User: The target is DNA-deoxyinosine glycosylase from Methanomicrobiales.

Target sequence: MSGLPPVVGPSPIILVLGSFPSVVSLRAQEYYGNPRNGFWRVMEALFGVPADRPYPERLEGLKAAGVALWDVVGACTRDGSSDASIREVAANDIPGFLDRHPTVSVVALNGRTAEHWLRRVHPAVWNRPGVQVLVLPSTSPANARLTIEEKIEAWRAVVGTGEKV

Starting minibinder: RRRRRRRRRRLRRIRILRVSEGDHDIEFALDEYEDDDGDIYYRIYFYDNDDGDPMDVDVFTDLDDALEDLDYLFSIIELLVRQQ

In silico complex, binder last:
Amino acid sequence: MSGLPPVVGPSPIILVLGSFPSVVSLRAQEYYGNPRNGFWRVMEALFGVPADRPYPERLEGLKAAGVALWDVVGACTRDGSSDASIREVAANDIPGFLDRHPTVSVVALNGRTAEHWLRRVHPAVWNRPGVQVLVLPSTSPANARLTIEEKIEAWRAVVGTGEKV
Amino acid sequence: RRRRRRRRRRLRRIRILRVSEGDHDIEFALDEYEDDDGDIYYRIYFYDNDDGDPMDVDVFTDLDDALEDLDYLFSIIELLVRQQ
Repeated sequence: MSGLPPVVGPSPIILVLGSFPSVVSLRAQEYYGNPRNGFWRVMEALFGVPADRPYPERLEGLKAAGVALWDVVGACTRDGSSDASIREVAANDIPGFLDRHPTVSVVALNGRTAEHWLRRVHPAVWNRPGVQVLVLPSTSPANARLTIEEKIEAWRAVVGTGEKV
Repeated sequence: RRRRRRRRRRLRRIRILRVSEGDHDIEFALDEYEDDDGDIYYRIYFYDNDDGDPMDVDVFTDLDDALEDLDYLFSIIELLVRQQ
């Protein structure tokens, strides 16, 4: 399997989806491993997961906060070939993930590219009972329209400011 | 202090790749930019058949990494589009 496996704890509330793995993330085997990506700064602001800790500690902090990570699109190489070239691409089974993790009530799409591909490969997720789909500004440094503070403010929607009953 | 907003200037277009299949007409671009500090970076983005703004993919400081990612990304999307 050439894509990153989902990161998920025992009781996920929020599933964060990127669009597809990058070569940099695959080489590092880390979600949002680019130091210019604001994702971990956003997670620190929302959930108290210190962005300057080693990656395994950051993952444990996210899992404890009920945050799962995956991508909409996965890629893999075929068995029996010494060539690492991509030979098969599949949409990750987001509906199956939601079936297996019924505690998830929010799907947070990290950017319009994730929205674009989820809409094309799993349109039914948008109408799934019990799940709210949020499209959020990309944390990628490619999104230069927004400051990190503006990204943090927009991402607060995932924690639900209507926290009262 | 007042470093809240990145300013960027597109310097040149490095590469364009296109795939057309069925209802999809997707164009990827890799462009070179300069920020306010004079540092060079590379941006990958694409258009898919609609009138909307381009969709950003990623940013790199190393051109070889950007080219490798573009080729990888293009292979993924080309295969995925054919499965639609």

Advisor: All structures and outcomes here are model predictions, untested by experiment.

User: Estimate whether D23E/F46M improves, impairs or maintains binding. Binder D23 has no steady contact, while F46 packs on target T113 and H116.

Advisor: It likely improves binding, and this variant becomes the working design. E23 stays uninvolved, while M46 keeps both contacts and adds target W117. Flexible methionine may fit this patch better than a rigid ring, though neither substitution is tried alone.

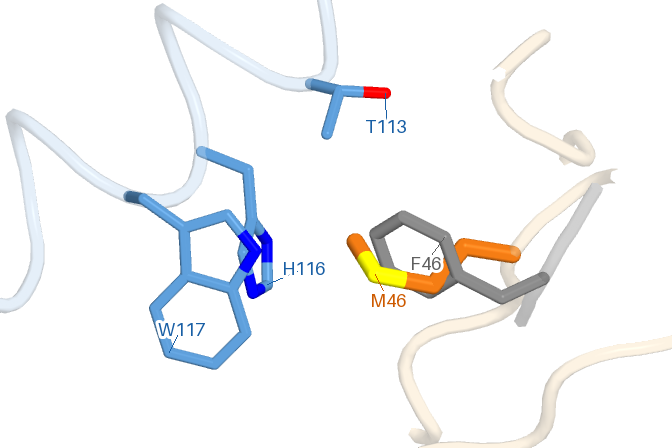
F46M beside target T113, H116 and W117, with the old side chain gray, the new one orange and target residues blue. Throughout, dashed lines are the polar contacts of just the one model drawn; only those that persist from model to model count as bonds in the text.

User: Binder R4 has no steady contact, and M46 lies on target T113, H116 and W117. After R4K/M46N, how well does it bind?

Advisor: Probably far less well, so the working design stands. Neither new residue holds a contact, and binder D48 loses target H116 and R120. Short, polar asparagine seems unable to cover the patch.

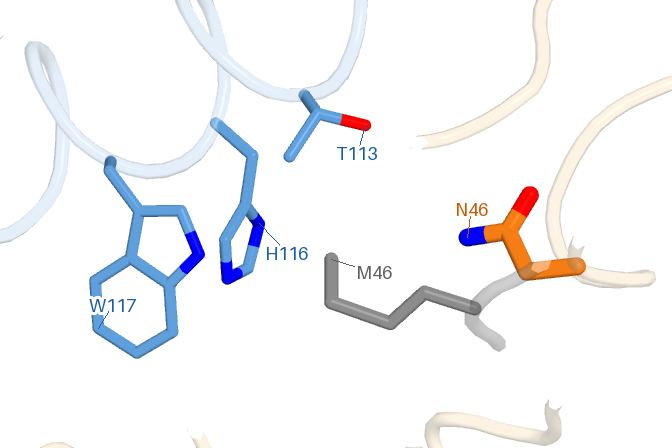
M46N with target T113, H116 and W117.

User: Would M55I/Q83N disrupt binding? Binder M55 rests on target R112 and H116, and Q83 grazes target V89.

Advisor: Yes, predicted binding weakens, and the pair is dropped. N83 still grazes, while I55 touches target R112 and T113 but misses H116, perhaps because branched isoleucine lacks methionine's reach.

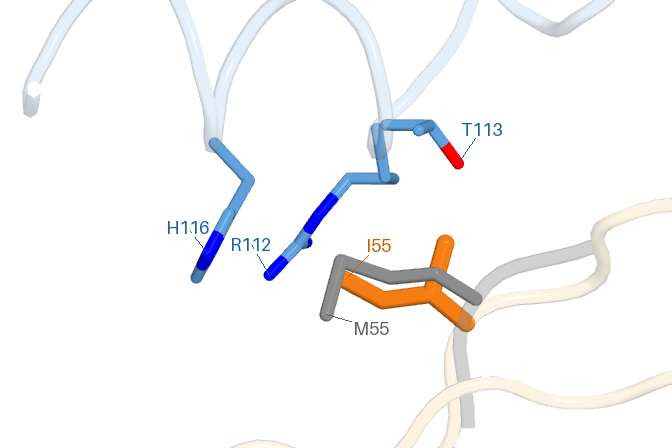
M55I with target R112, T113 and H116.

User: How does R43K/D56E affect the bound state? Both binder residues touch target A142. R43 also hydrogen-bonds to its backbone, and D56's backbone bonds to target T113.

Advisor: It is predicted to be essentially unaltered, so the working design stays. K43 reproduces arginine's contacts, and E56 keeps target A142 but loses the T113 bond. Preserving both charges may explain the tolerance.

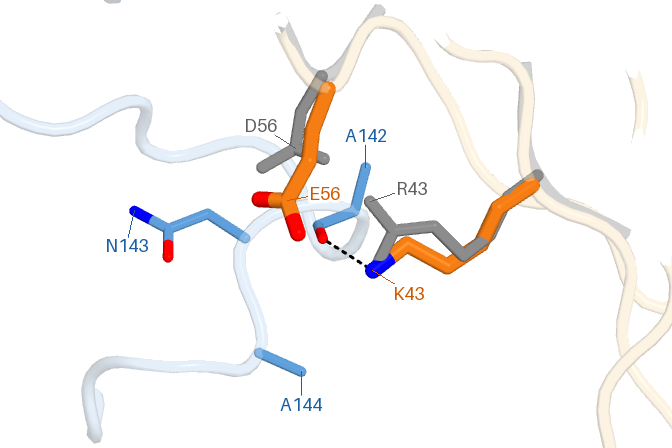
D56E and R43K with target A142, N143 and A144.

User: Estimate the effect of M46H/D56K/L80V. Binder M46 covers target T113, H116 and W117, D56 meets target T113 and A142, and L80 touches target V73, V89, W117 and V121.

Advisor: It likely impairs binding severely and is discarded. No reliable bound arrangement emerges, so contacts cannot be read. Added polarity, a reversed charge and a shorter hydrophobic side chain could each contribute.

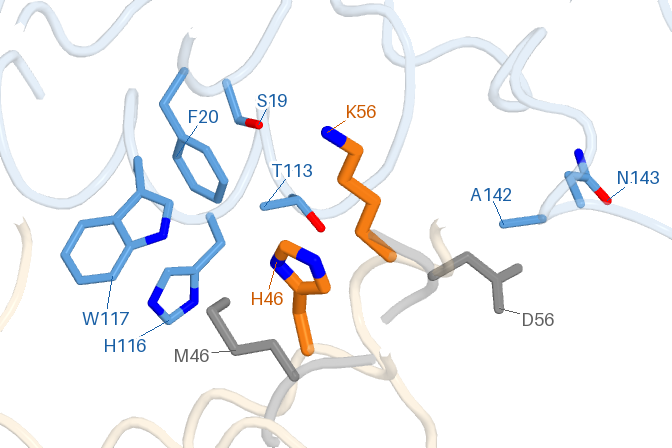
D56K and M46H laid onto the earlier design's pose, near target F20, T113, H116, W117 and A142.

User: How well does it bind after D51F/D58L/I76P? Binder D51 forms a salt bridge with target R112, D58 brushes target S22, S140 and A142, and helical I76 packs on target A75 and V89.

Advisor: Probably much less well, and none is kept. The binder cannot be placed with confidence. Proline may break the helix, but losing the aspartates could matter too.

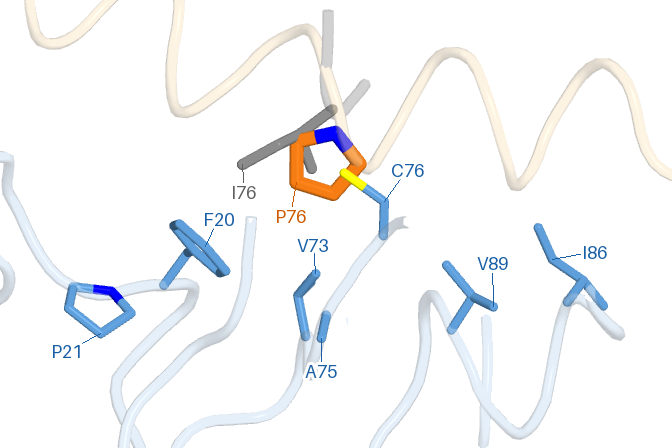
I76P with target residues including F20, A75 and V89.

User: Would M55K/V81Y disrupt binding? Binder M55 touches target R112 and H116, and V81 touches target W117.

Advisor: Yes, modelled binding is weaker, so the working design stands. Y81 adds target R120. K55 keeps its packing but puts a positive charge beside target R112, a plausible source of repulsion.

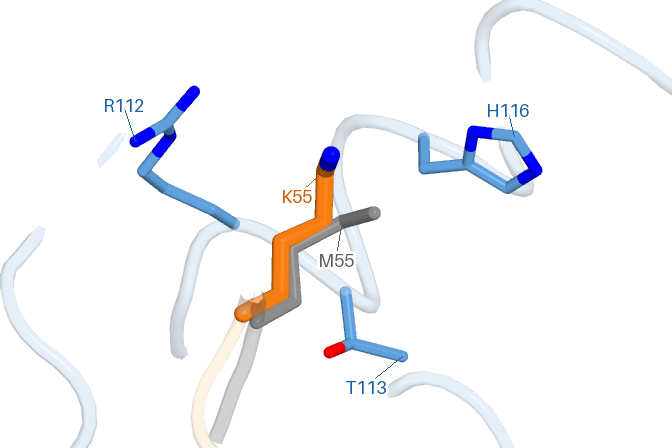
M55K with target R112, T113 and H116.

User: Binder V59 sits on target P141 and A142. How would you characterise the impact of V59A?

Advisor: The bound state is predicted to be stabilised, making this the working design. A59 keeps both contacts, and its backbone hydrogen-bonds to target N34. Alanine may let the strand settle more comfortably, although the starting design makes that bond with valine, so the explanation is incomplete.

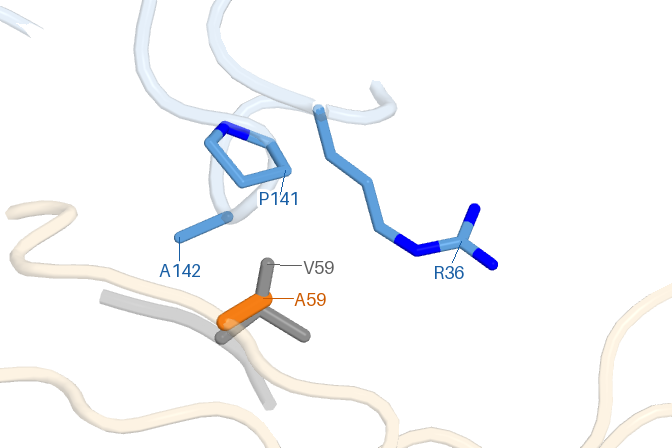
V59A with target R36, P141 and A142.

User: Does F60M/L79F improve, impair or maintain binding? Binder F60 touches target V24, and L79 touches target R87 and V89.

Advisor: It likely impairs binding and is set aside. M60 loses its contact, while F79 keeps leucine's partners. Lost packing or an awkwardly bulky ring could be responsible.

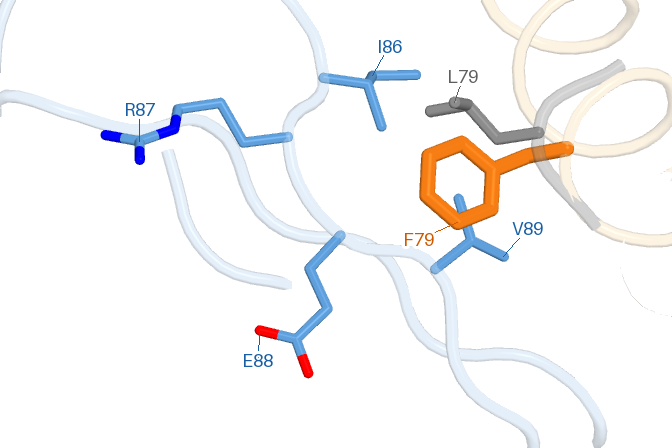
L79F with target I86, R87, E88 and V89.

User: Binder A59 meets target N34, P141 and A142, and Y72 lies on target V23, L26 and I86. After A59M/Y72F, how well does it bind?

Advisor: Probably about as well, so neither is adopted. M59 keeps its packing without the bond to target N34, and F72 adds target P21. The tyrosine hydroxyl seems dispensable and a larger residue at 59 tolerable, unless their effects cancel.

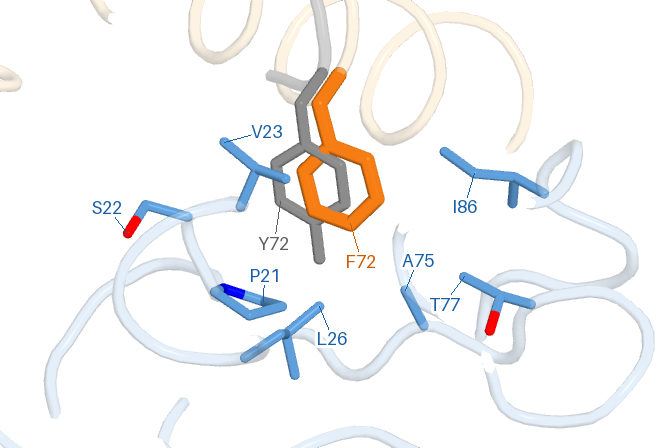
Y72F with target residues including P21, V23, L26 and I86.

User: Would R43V/I76M disrupt binding? Binder R43 now only skims target A142 and A144, while I76 packs on target A75 and V89.

Advisor: No, predicted binding strengthens, and this becomes the working design. V43 rests on target A142, and M76 adds target F20 and V73. Methionine plausibly fills this hydrophobic patch more fully, though valine may share the credit.

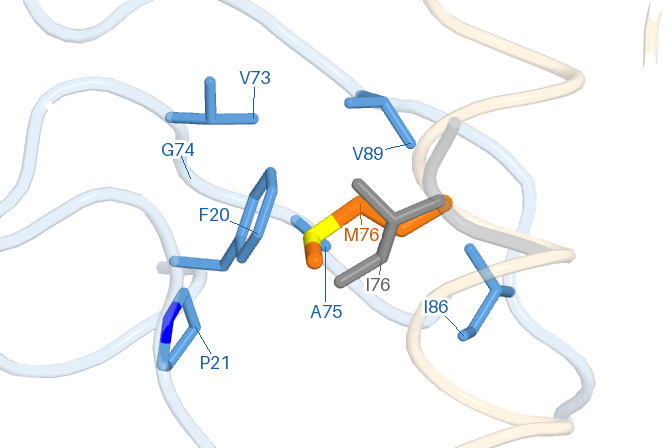
I76M with target residues including F20, V73, A75 and V89.

User: What does M55L/A59D do to the bound state? Binder M55 covers target R112, T113 and H116, and A59 meets target N34, P141 and A142.

Advisor: The model strongly destabilises it, and the pair is dropped. L55 keeps its partners. D59 gains a salt bridge to target R36 but loses A142, and binder I26 leaves target W117. The bridge may not repay the cost of partly burying a charge, though leucine could also be at fault.

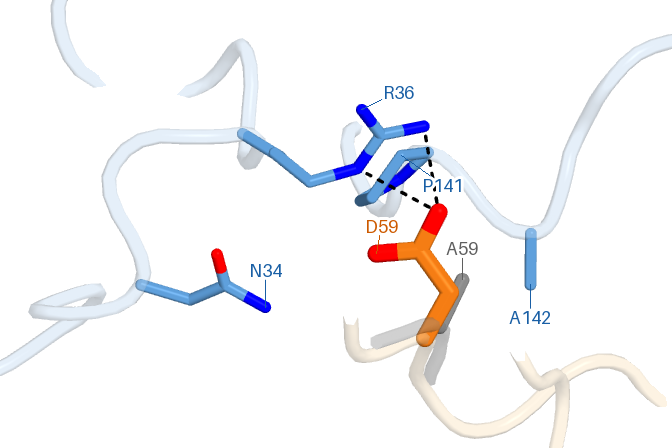
A59D with target N34, R36, P141 and A142.

User: Estimate the effect of E68Y. Binder E68 touches target V23 and forms a salt bridge with target R27.

Advisor: It likely maintains binding, and the working design stays. Y68 keeps the packing without the bridge, which suggests that this charge pair contributes little.

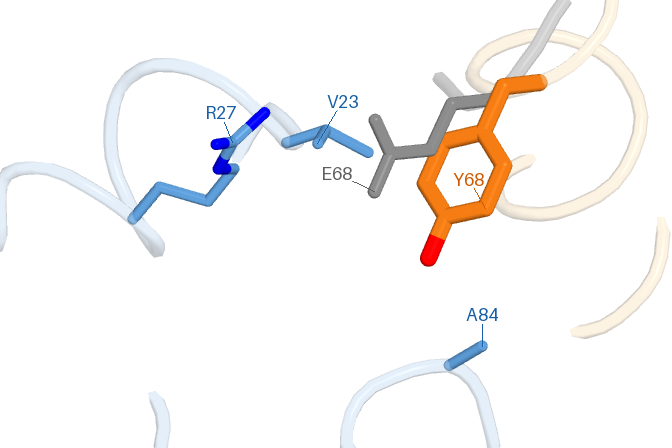
E68Y with target V23, R27 and A84.

User: How well does it bind after P54R/D58E/F60S? Binder P54's backbone bonds to target R112, D58 lightly touches target S22, N34 and S140 to A142, and F60 contacts target V24.

Advisor: Probably less well, so these are left behind. R54 loses the bond and sits near positively charged target R145, E58 remains marginal, and S60 loses its contact. Repulsion and lost packing are both plausible causes.

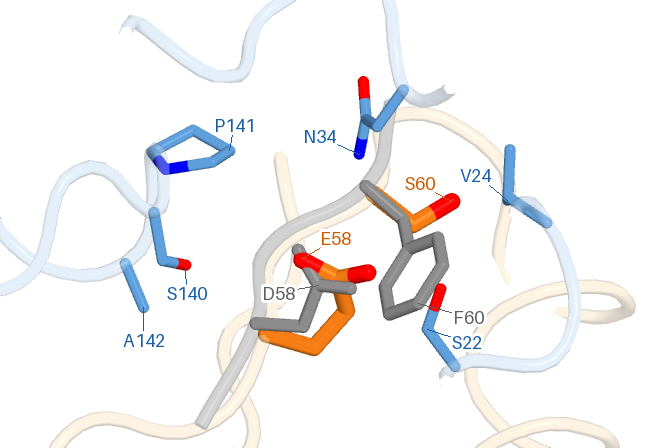
D58E and F60S with target residues including S22, V24, N34 and S140.

User: Would Y72V/S75E/L79K disrupt binding? Binder Y72 packs on target V23, L26 and I86, S75 has no steady contact, and L79 touches target I86 and V89.

Advisor: No, it is expected to enhance binding and becomes the working design. V72 keeps target V23 and I86. E75 and K79 both hydrogen-bond to the backbone of target I86, and K79 still touches V89. These long polar side chains may anchor the helix, though no substitution is isolated.

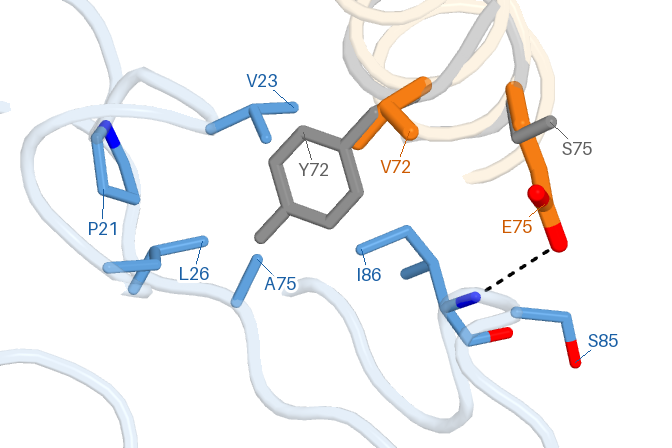
Y72V and S75E with target residues including V23, L26, S85 and I86.

User: How would you characterise the impact of R4L/M55I? Binder R4 has no steady contact, and M55 covers target R112, T113 and H116.

Advisor: The bound state is predicted to be destabilised, so the working design stands. L4 stays uninvolved, and I55 again misses target H116. Binder D51 and P54 lose target R112, and binder D56 loses its bond to target T113, suggesting that methionine helps seat this whole stretch.

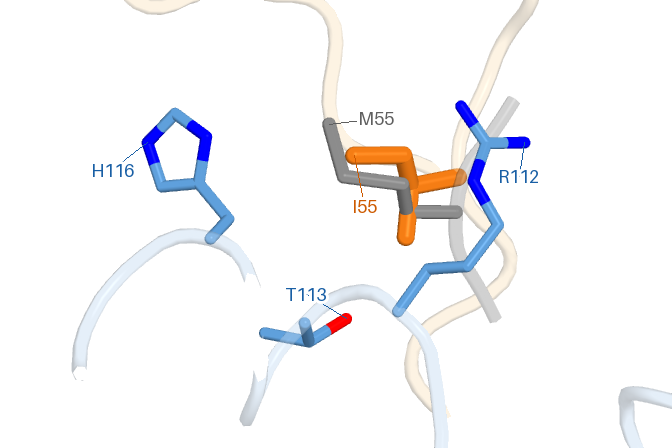
M55I with target R112, T113 and H116.

User: Estimate the effect of V43E/D53N/D69G. Binder V43 touches target A142, D53 grazes target R112, and D69 packs on target V23 and bonds to its backbone.

Advisor: It likely impairs binding greatly and is discarded. E43 and N53 keep similar contacts, but G69 loses the bond and most of the packing. Glycine may also loosen the helix, though the other substitutions could contribute.

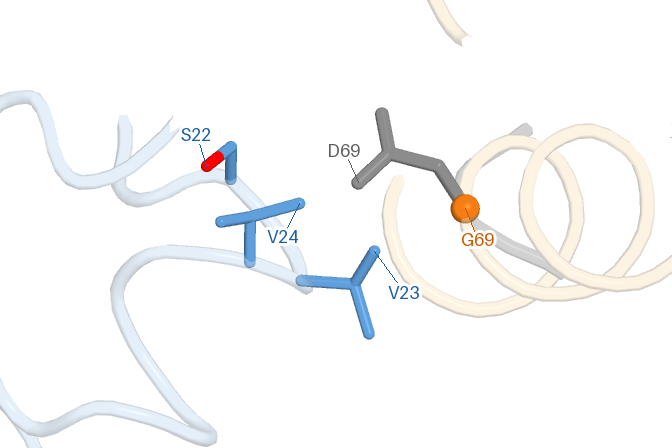
D69G with target S22, V23 and V24.

User: Which design is best overall?

Advisor: The working design carrying D23E/R43V/F46M/V59A/Y72V/S75E/I76M/L79K. It is predicted to bind far better than the start, with a confidently modelled interface.

Final sequence: RRRRRRRRRRLRRIRILRVSEGEHDIEFALDEYEDDDGDIYYVIYMYDNDDGDPMDVDAFTDLDDALEDLDVLFEMIEKLVRQQ

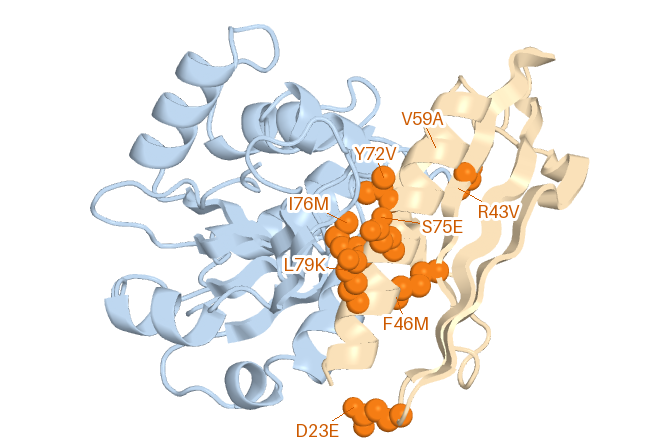
The final complex, with the target pale blue, the binder pale orange and side chains that differ from the start as orange spheres.

User: What does this target want from a binder?

Advisor: The predictions favor flexible hydrophobic side chains at the core: binder M46 and M55 across target R112, T113, H116 and W117, and binder M76 against target F20, A75 and V89. Binder L73, I77 and L80 extend that packing. Small nonpolar residues suit binder positions 43 and 59, beside target A142 and P141.

Around this core, they favor hydrogen bonds to the target's backbone, from binder D69 to target V23 and from binder E75 and K79 to target I86. Binder D48, D51 and D56 complement target R120, R112 and R145, while the salt bridge from binder E68 appears optional.

On the binder, the predictions argue against polar residues at 46, isoleucine at 55, positive charges at 54 to 56, aspartate at 59, and proline or glycine in the contacting helix. Those warnings come from combined substitutions, so each is an inference.